A lysine on a helix near the target's C-terminus stood out at this site, offering a binder both a charged tip and a long aliphatic stem. The target was an ArsR family transcriptional regulator from Actinomycetes, and the binder was a nanobody. All structures and binding effects here were computed, and none was measured experimentally.

Target sequence: MDLGKVFHALADDSRRRVVAELAADPEDRERACGSFDLPVKKATRTHHFRVLREAGLIVQRDHGNGSAVSLPRQDIERRLPGLLRLLSEELKAGGAAPD

Starting nanobody: EVQLVESGGGVVQPGGSLRLSCAASNFRIDIYAMYWYRQAAGIERELIASINFRGKTYYVDSVKGRFTISRDNSENTMYLQMNSLRAEDTGLYYCAKLKNPFRRSLVPSPSEIDVWGQGTLVTVSS

Modelled complex:
């Protein structure tokens, strides 16, 4: 996990929200990329998930009718302890939360 | 398994009060919008009160000023304080959870709710 890629990936409000939403599911279930309701065009959405995947913050799987993502929780908590809690607390405080 | 369990329903006289509880299991109540619905006999469930993860609330006009929604994050429980109860408040009361966390929505569409409780009965009668 490249720390510089992680900081770059988490500089964006939408990307922080994706990671925090995935972390909110204690079962780490896979979610369709469209289920996050990001207020951006499809091409920009694809870019966001690529940046997150290349930083090691999500695992992406392609299905016949679209892509889905999940949280590599154990890897993130081992390499970046406390990150997931920090992201959750930021969204609770109203940082990157959508209206 | 994500679950919601309502309690606190019962029989009360007009003008009386009740406090309903909605205990949540296997998810954090403090990051989701939560709702109370009411179902009278022969009528569809209707939204009556909401609280989002930021603590903003919404009430339908028929309960505004009489009902108060709240939550206790340390007990992972939502409440509905019902005062000045009327016969038309009689019905089955359900709590519900918004599907996605960190959403400010106060009035959800039906597809946005993923978990319902079993309901608790409130009867307002003499």
């Amino acid at each position: 996990m490249d720390l510089g890629k992680v900081f770059h990936a988490l500089a964006d409000d939408s990307r922080r929200r994706v990671v925090a939403e995935l972390a909110a599911d204690p079962e780490d279930r896979e979610r369709a990329c469209g289920s996050f309701d990001l207020p951006v065009k499809k091409a920009t959405r694809t870019h966001h998930f690529r940046v997150l995947r290349e930083a090691g913050l999500i695992v992406q799987r392609d299905h016949g009718n679209g892509s889905a993502v999940s949280l590599p929780r154990q890897d993130i908590e081992r390499r970046l302890p406390g990150l997931l809690r920090l992201l959750s607390e930021e969204l609770k405080a109203g940082g990157a939360a959508p209206d | 398994e994500v679950q919601l369990v309502e309690s606190g329903g019962g029989v009360v006289q007009p003008g009386g009060s009740l406090r309903l509880s909605c205990a949540a299991s296997n998810f954090r109540i403090d990051i989701y919008a939560m709702y109370w619905y009411r179902q009278a006999a022969g009528i569809e469930r209707e939204l009556i009160a909401s609280i989002n993860f930021r603590g903003k609330t919404y009430y339908v006009d028929s309960v505004k000023g009489r009902f108060t929604i709240s939550r206790d994050n340390s007990e992972n429980t939502m409440y509905l304080q019902m005062n000045s109860l009327r016969a038309e408040d009689t019905g089955l009361y359900y709590c519900a959870k918004l599907k996605n966390p960190f959403r400010r929505s106060l009035v959800p569409s039906p597809s946005e709710i993923d978990v319902w409780g079993q309901g608790t009965l409130v009867t307002v009668s003499s």

Numbering runs sequentially along each chain, without an antibody scheme, and all edits were to the binder. That lysine, target Lys92, initially met binder Asp30 and Ile31 in CDR1 and Phe53 in CDR2. In CDR3, Phe102 rested against target Ala20, Ser88 and Leu91, while binder Arg103 paired with target Glu21 and Asp37. Each variant was built from, and compared with, the best design so far, the incumbent.

L98D+R104A was predicted to impair binding. In CDR3, Leu98 had made no lasting target contact, whereas Arg104 had formed a salt bridge with the target's terminal Asp99. Alanine cannot supply that charge, but the variant could not be placed reliably, and either edit might have been responsible.

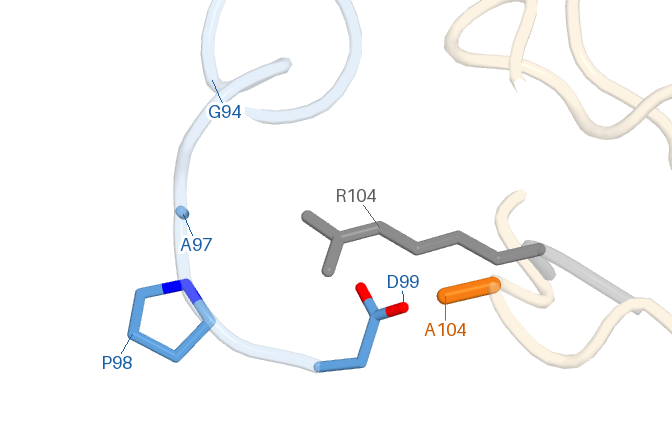
R104A is shown near target Ala97, Pro98 and Asp99, with the old side chain gray, the new one orange and target residues blue. These views use one predicted model apiece and draw its polar contacts as dashes; only those that persist from model to model count as bonds in the text.

With R28L+P101V, predicted affinity fell. Arg28 in CDR1 had hydrogen-bonded to target Ser88 and paired with Glu89, and Pro101 in CDR3 had lain against target Glu21 and Ala24. The new binding mode was uncertain, though leucine cannot make those polar bonds and valine may have loosened the loop.

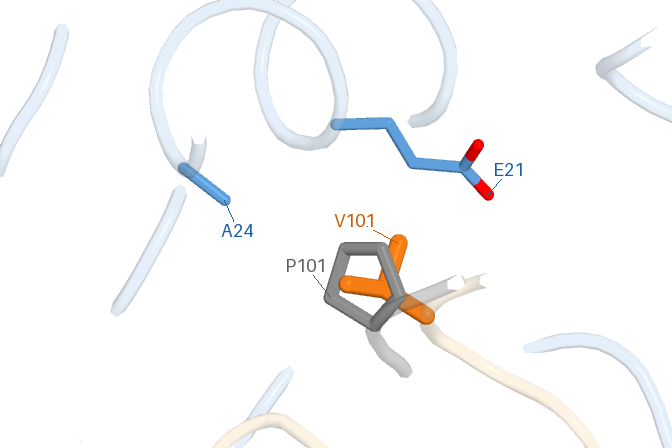
P101V is overlaid on the incumbent's pose beside target Glu21 and Ala24.

D30S+R104S was predicted to be deleterious. The serines removed the charges that had paired with target Lys92 and Asp99, a plausible cost, although no dependable structure emerged to support it.

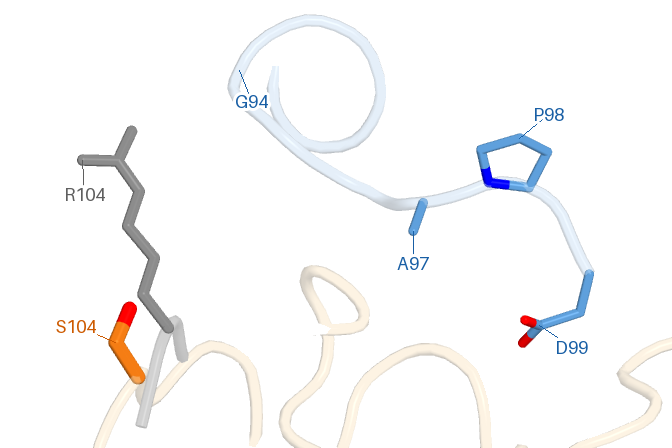
R104S is shown with target Gly94, Ala97, Pro98 and Asp99.

I31N+F102Y+R103S+S105R was predicted to improve binding and became the incumbent. Binder Asn31 hydrogen-bonded to target Lys92, where isoleucine had only packed. Binder Tyr102 settled against target Ala20, Glu21, Ala24 and Leu91, hydrogen-bonding to Ser88 and, through its backbone, to Arg17. There were losses too: binder Ser103 merely grazed the target, without arginine's salt bridges, and binder Arg28 let go of its partners. Position 105 had no stable contact before or after. The new bonds may have outweighed the losses, but no single edit could be credited.

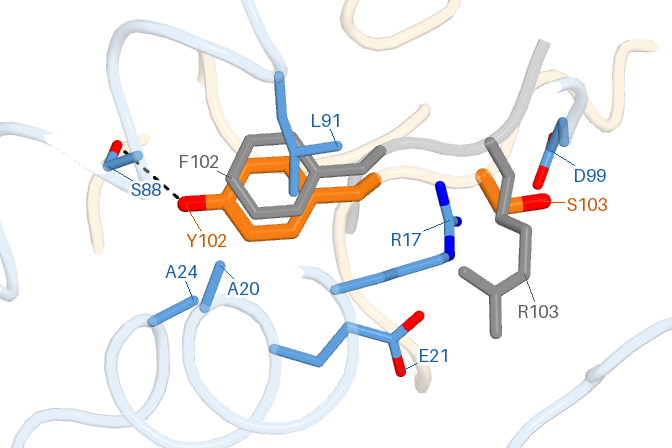
F102Y+R103S is shown among target Arg17, Ala20, Glu21, Ala24, Ser88 and Leu91.

Predicted affinity fell sharply with N31L+F53S+S103E+R104Q. Leucine could not keep binder Asn31's hydrogen bond to target Lys92, and glutamate at 103 may have been repelled by nearby target carboxylates. Binder Phe53 had made only light contact, and Arg104 had leaned on target Asp99. With the variant's placement unresolved, these effects could not be separated.

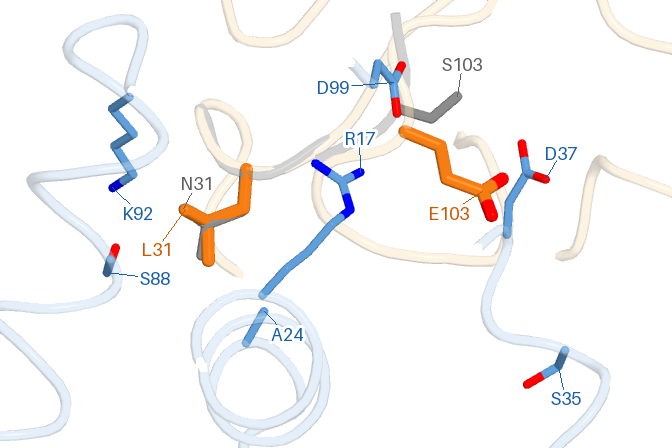
N31L+S103E is superimposed on the incumbent's pose near target Arg17, Asp37, Lys92 and Asp99.

N26L+N31Y+R54K+R104Y was predicted to be strongly deleterious. Binder Asn26 had only brushed target Pro26, but Arg54 in CDR2 had hydrogen-bonded to the backbone of target Leu91 and touched Gly94. The tyrosines may have been too bulky beside target Lys92 and Asp99, although the modelled complex was too uncertain to tell.

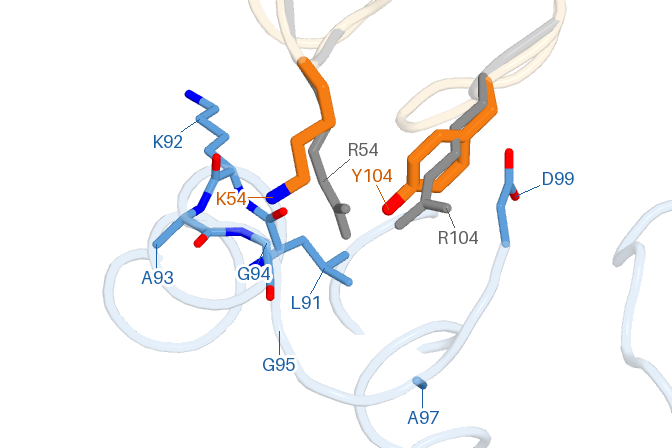
R104Y+R54K is laid over the incumbent's pose with target Leu91, Lys92, Gly94 and Asp99.

For N31S+N100I, predicted affinity fell steeply. Both asparagines had been hydrogen-bonded, binder Asn31 to target Lys92 and binder Asn100, in CDR3, to the backbone of target Ser35. No clear binding mode remained, perhaps because serine has a shorter reach and isoleucine has no polar side-chain group.

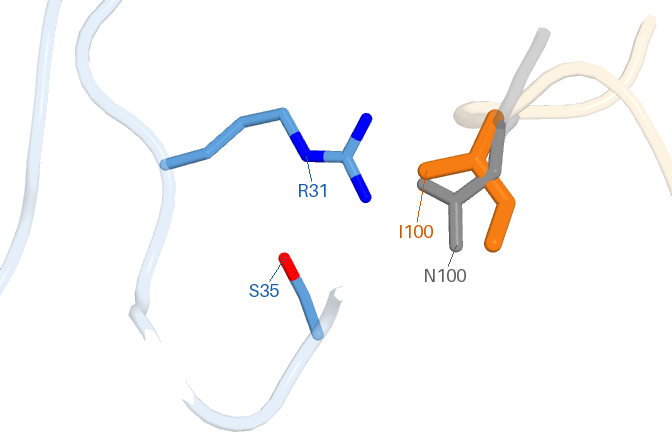
N100I is overlaid on the incumbent's pose next to target Arg31 and Ser35.

D30S+Y102H was predicted to impair binding severely. It removed the carboxylate paired with target Lys92 and put a smaller, more polar ring where tyrosine had covered target Ala20, Ala24 and Leu91. Histidine probably suited that nonpolar patch less well, though its position could not be established.

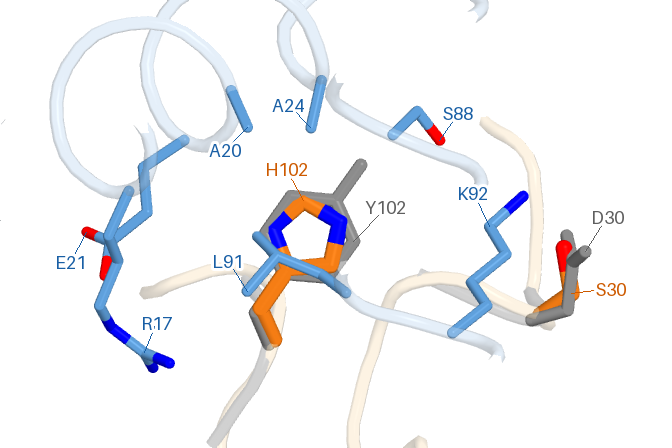
Y102H+D30S is placed on the incumbent's pose among target Ala20, Ala24, Ser88, Leu91 and Lys92.

Predicted affinity rose with N100R+Y102F, and both edits were carried forward. Binder Arg100 exchanged asparagine's bond to target Ser35 for salt bridges with Glu21 and Asp37, also lying against Phe36 and hydrogen-bonding to its backbone. It thus took over the role binder Arg103 had played at the start, despite the nearby positive charges of target Arg17 and Arg31. The restored binder Phe102 lost the hydrogen bond to target Ser88 but kept the backbone bond to Arg17 and packed broadly, out to Lys92. Binder Phe53 also closed onto that lysine. The arginine seemed the likelier source of the gain, though it was not tested alone.

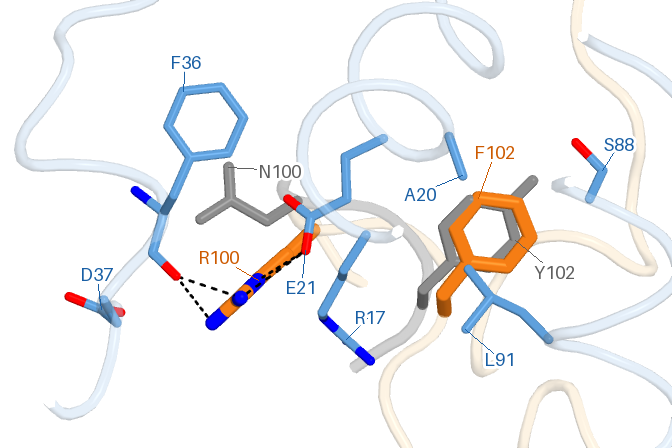
Y102F+N100R is shown with target Arg17, Glu21, Phe36, Asp37, Ser88 and Leu91.

D30L+N31Y+F53Y+F102H was predicted to be highly deleterious. Every replaced residue had touched target Lys92, through a salt bridge, a hydrogen bond or a ring. Disturbing them together probably dismantled the lysine's surroundings, and the variant had no trustworthy placement.

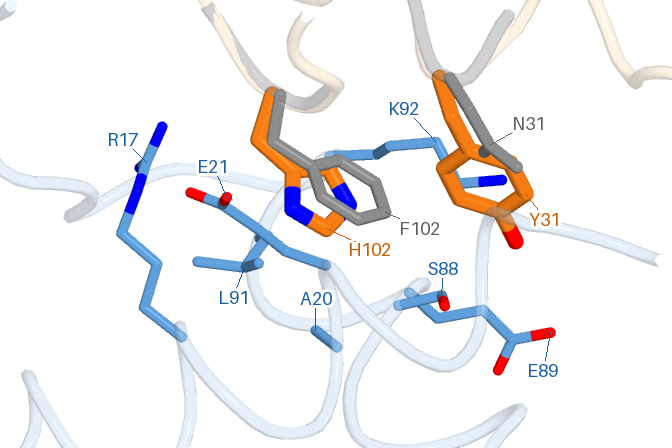
F102H+N31Y is superimposed on the incumbent's pose near target Ala20, Ser88, Leu91 and Lys92.

With R100N+R104L, predicted affinity fell a long way. The binder shifted, and its Asn100 only skimmed target Arg31 and Ser35, without the salt bridges to Glu21 and Asp37. Binder Leu104 made no persistent contact, but Arg104 had by then been only loosely against target Ala97 and Asp99. That suggested position 100 as the larger loss.

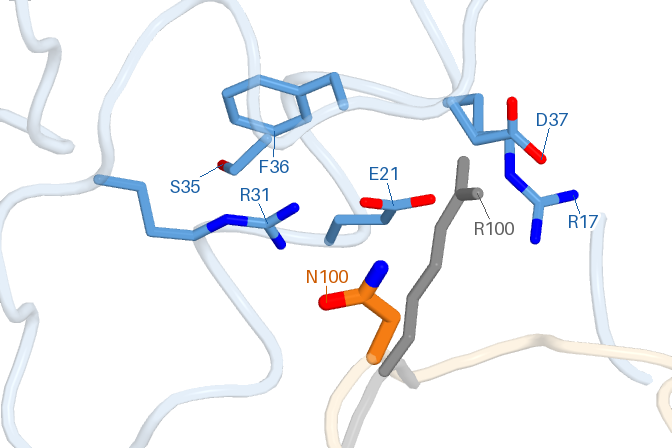
R100N is shown among target Glu21, Arg31, Ser35, Phe36 and Asp37.

R54L+S103M was predicted to be beneficial and replaced the incumbent. Binder Leu54 gave up arginine's bond to the backbone of target Leu91 and nestled against Lys92 and Gly95. Binder Met103 traded serine's hydrogen bond to target Asp99 for contact with Pro98. Meanwhile, binder Phe53 and Arg104 gained packing against target Ala97, and Arg104 formed a main-chain hydrogen bond with the backbone of target Pro98. Together, the nonpolar side chains may have helped seat the target's tail along the binder.

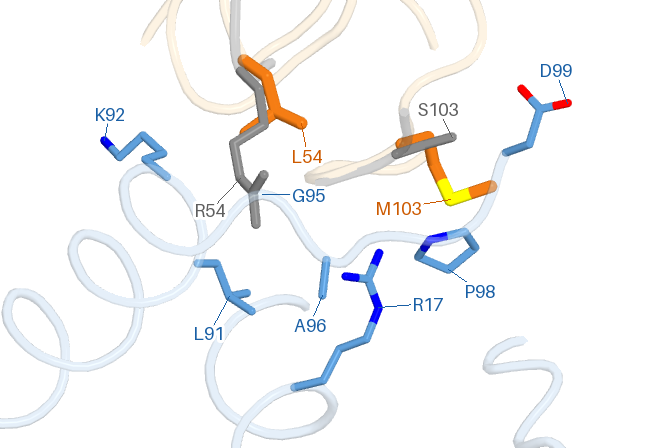
R54L+S103M is shown beside target Leu91, Lys92, Gly95, Pro98 and Asp99.

N31D+R104L was predicted to impair binding greatly. Binder Asn31 had touched target Ala24 and bonded to Lys92, while binder Arg104 had held the target's tail from Ala97 to Asp99. Aspartate might have seemed a natural partner for the lysine, but it added a negative charge beside binder Asp30, and leucine lacked arginine's hydrogen-bond donors. Without a reliable structure, the cause remained open.

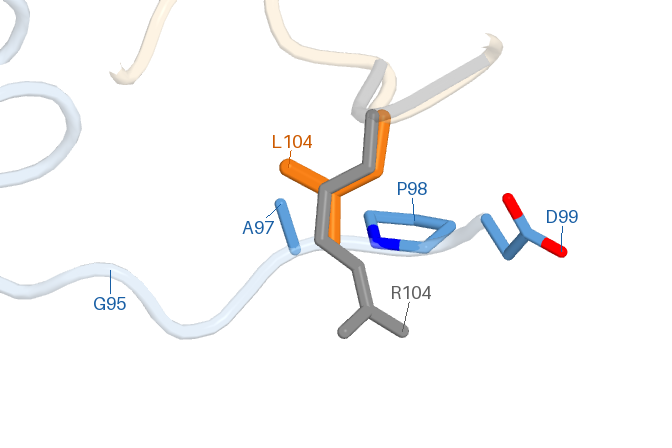
R104L is overlaid on the incumbent's pose with target Gly95, Ala97, Pro98 and Asp99.

Predicted affinity fell heavily for R100K+F102G. Glycine removed the ring that had spanned the target's helices. Lysine kept the charge but lacked the branched guanidinium that had linked target Glu21, Asp37 and the Phe36 backbone. The complex was poorly defined, and losing the ring might alone have accounted for the result.

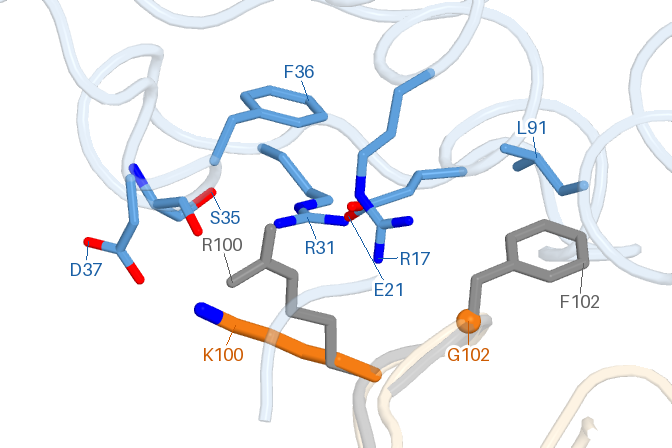
F102G+R100K is laid over the incumbent's pose among target Arg17, Glu21, Phe36, Asp37 and Leu91.

M103W+R105M was predicted to be severely deleterious. Binder Met103 had rested on target Pro98, and binder Arg105 had by now acquired a hydrogen bond to the backbone of target Asp99. A rigid indole may have crowded the tail, and methionine's side chain could not donate such a bond, but the variant's geometry was doubtful.

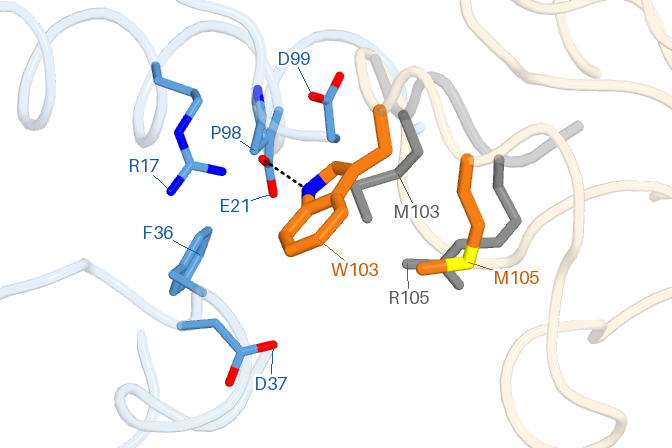
M103W+R105M is shown near target Arg17, Asp37, Pro98 and Asp99.

With Y32K+P101F, predicted affinity fell far below the incumbent's. Tyr32 in CDR1 had hydrogen-bonded to the backbone of target Ala24, and binder Pro101 had fitted against target Glu21 and Ala24. No convincing arrangement emerged, possibly because phenylalanine needed more room and lacked proline's restraint on the loop.

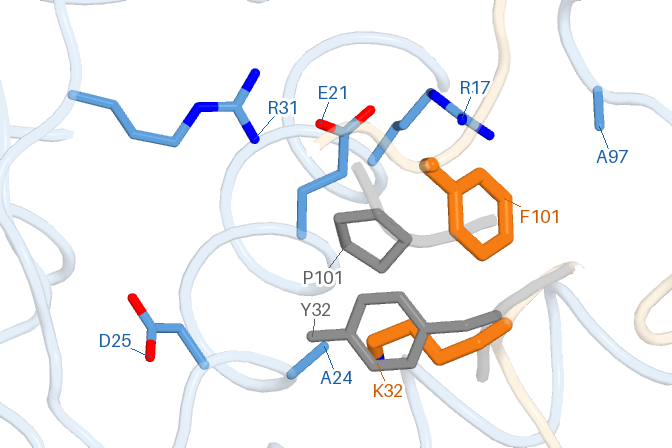
P101F+Y32K is placed on the incumbent's pose beside target Glu21, Ala24, Asp25 and Arg31.

The best design overall was the R54L+S103M variant, which differed from the start by I31N+R54L+N100R+R103M+S105R. Its modelled interface was well defined, and its predicted binding was far better than the start's.

Final nanobody: EVQLVESGGGVVQPGGSLRLSCAASNFRIDNYAMYWYRQAAGIERELIASINFLGKTYYVDSVKGRFTISRDNSENTMYLQMNSLRAEDTGLYYCAKLKRPFMRRLVPSPSEIDVWGQGTLVTVSS

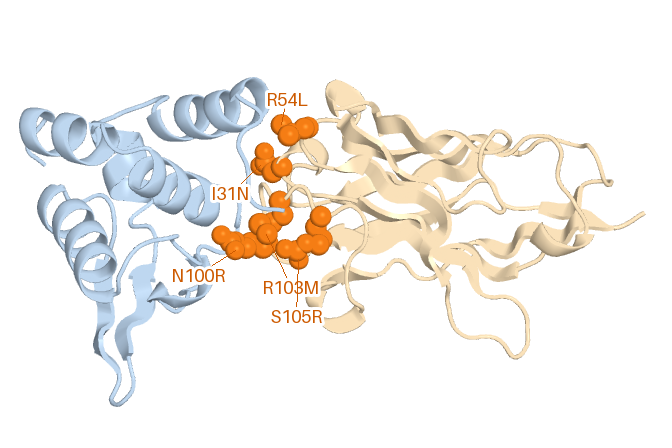
The final complex is shown with the target pale blue, the binder pale orange and the side chains that differ from the start as orange spheres.

For this target, the predictions favored a binder that surrounded Lys92, with a carboxylate at binder position 30, a neutral amide at 31 and nonpolar side chains at 53 and 54. In CDR3 they favored arginine at 100 for target Glu21 and Asp37, a compact proline at 101, and phenylalanine or tyrosine at 102 across target Ala20, Ala24 and Leu91. Binder Phe27 and Tyr32 added contacts with target Pro26 and Ala24, respectively. Along the target's tail, the preferred set was a flexible, nonpolar methionine at binder position 103, followed by arginines at 104 and 105.

The predictions disfavored variants that removed the charge at 30, replaced Asn31, Pro101 or Arg104, put histidine or glycine at 102, or put glutamate or tryptophan at 103. Because every variant combined edits, these preferences for individual positions remained inferences.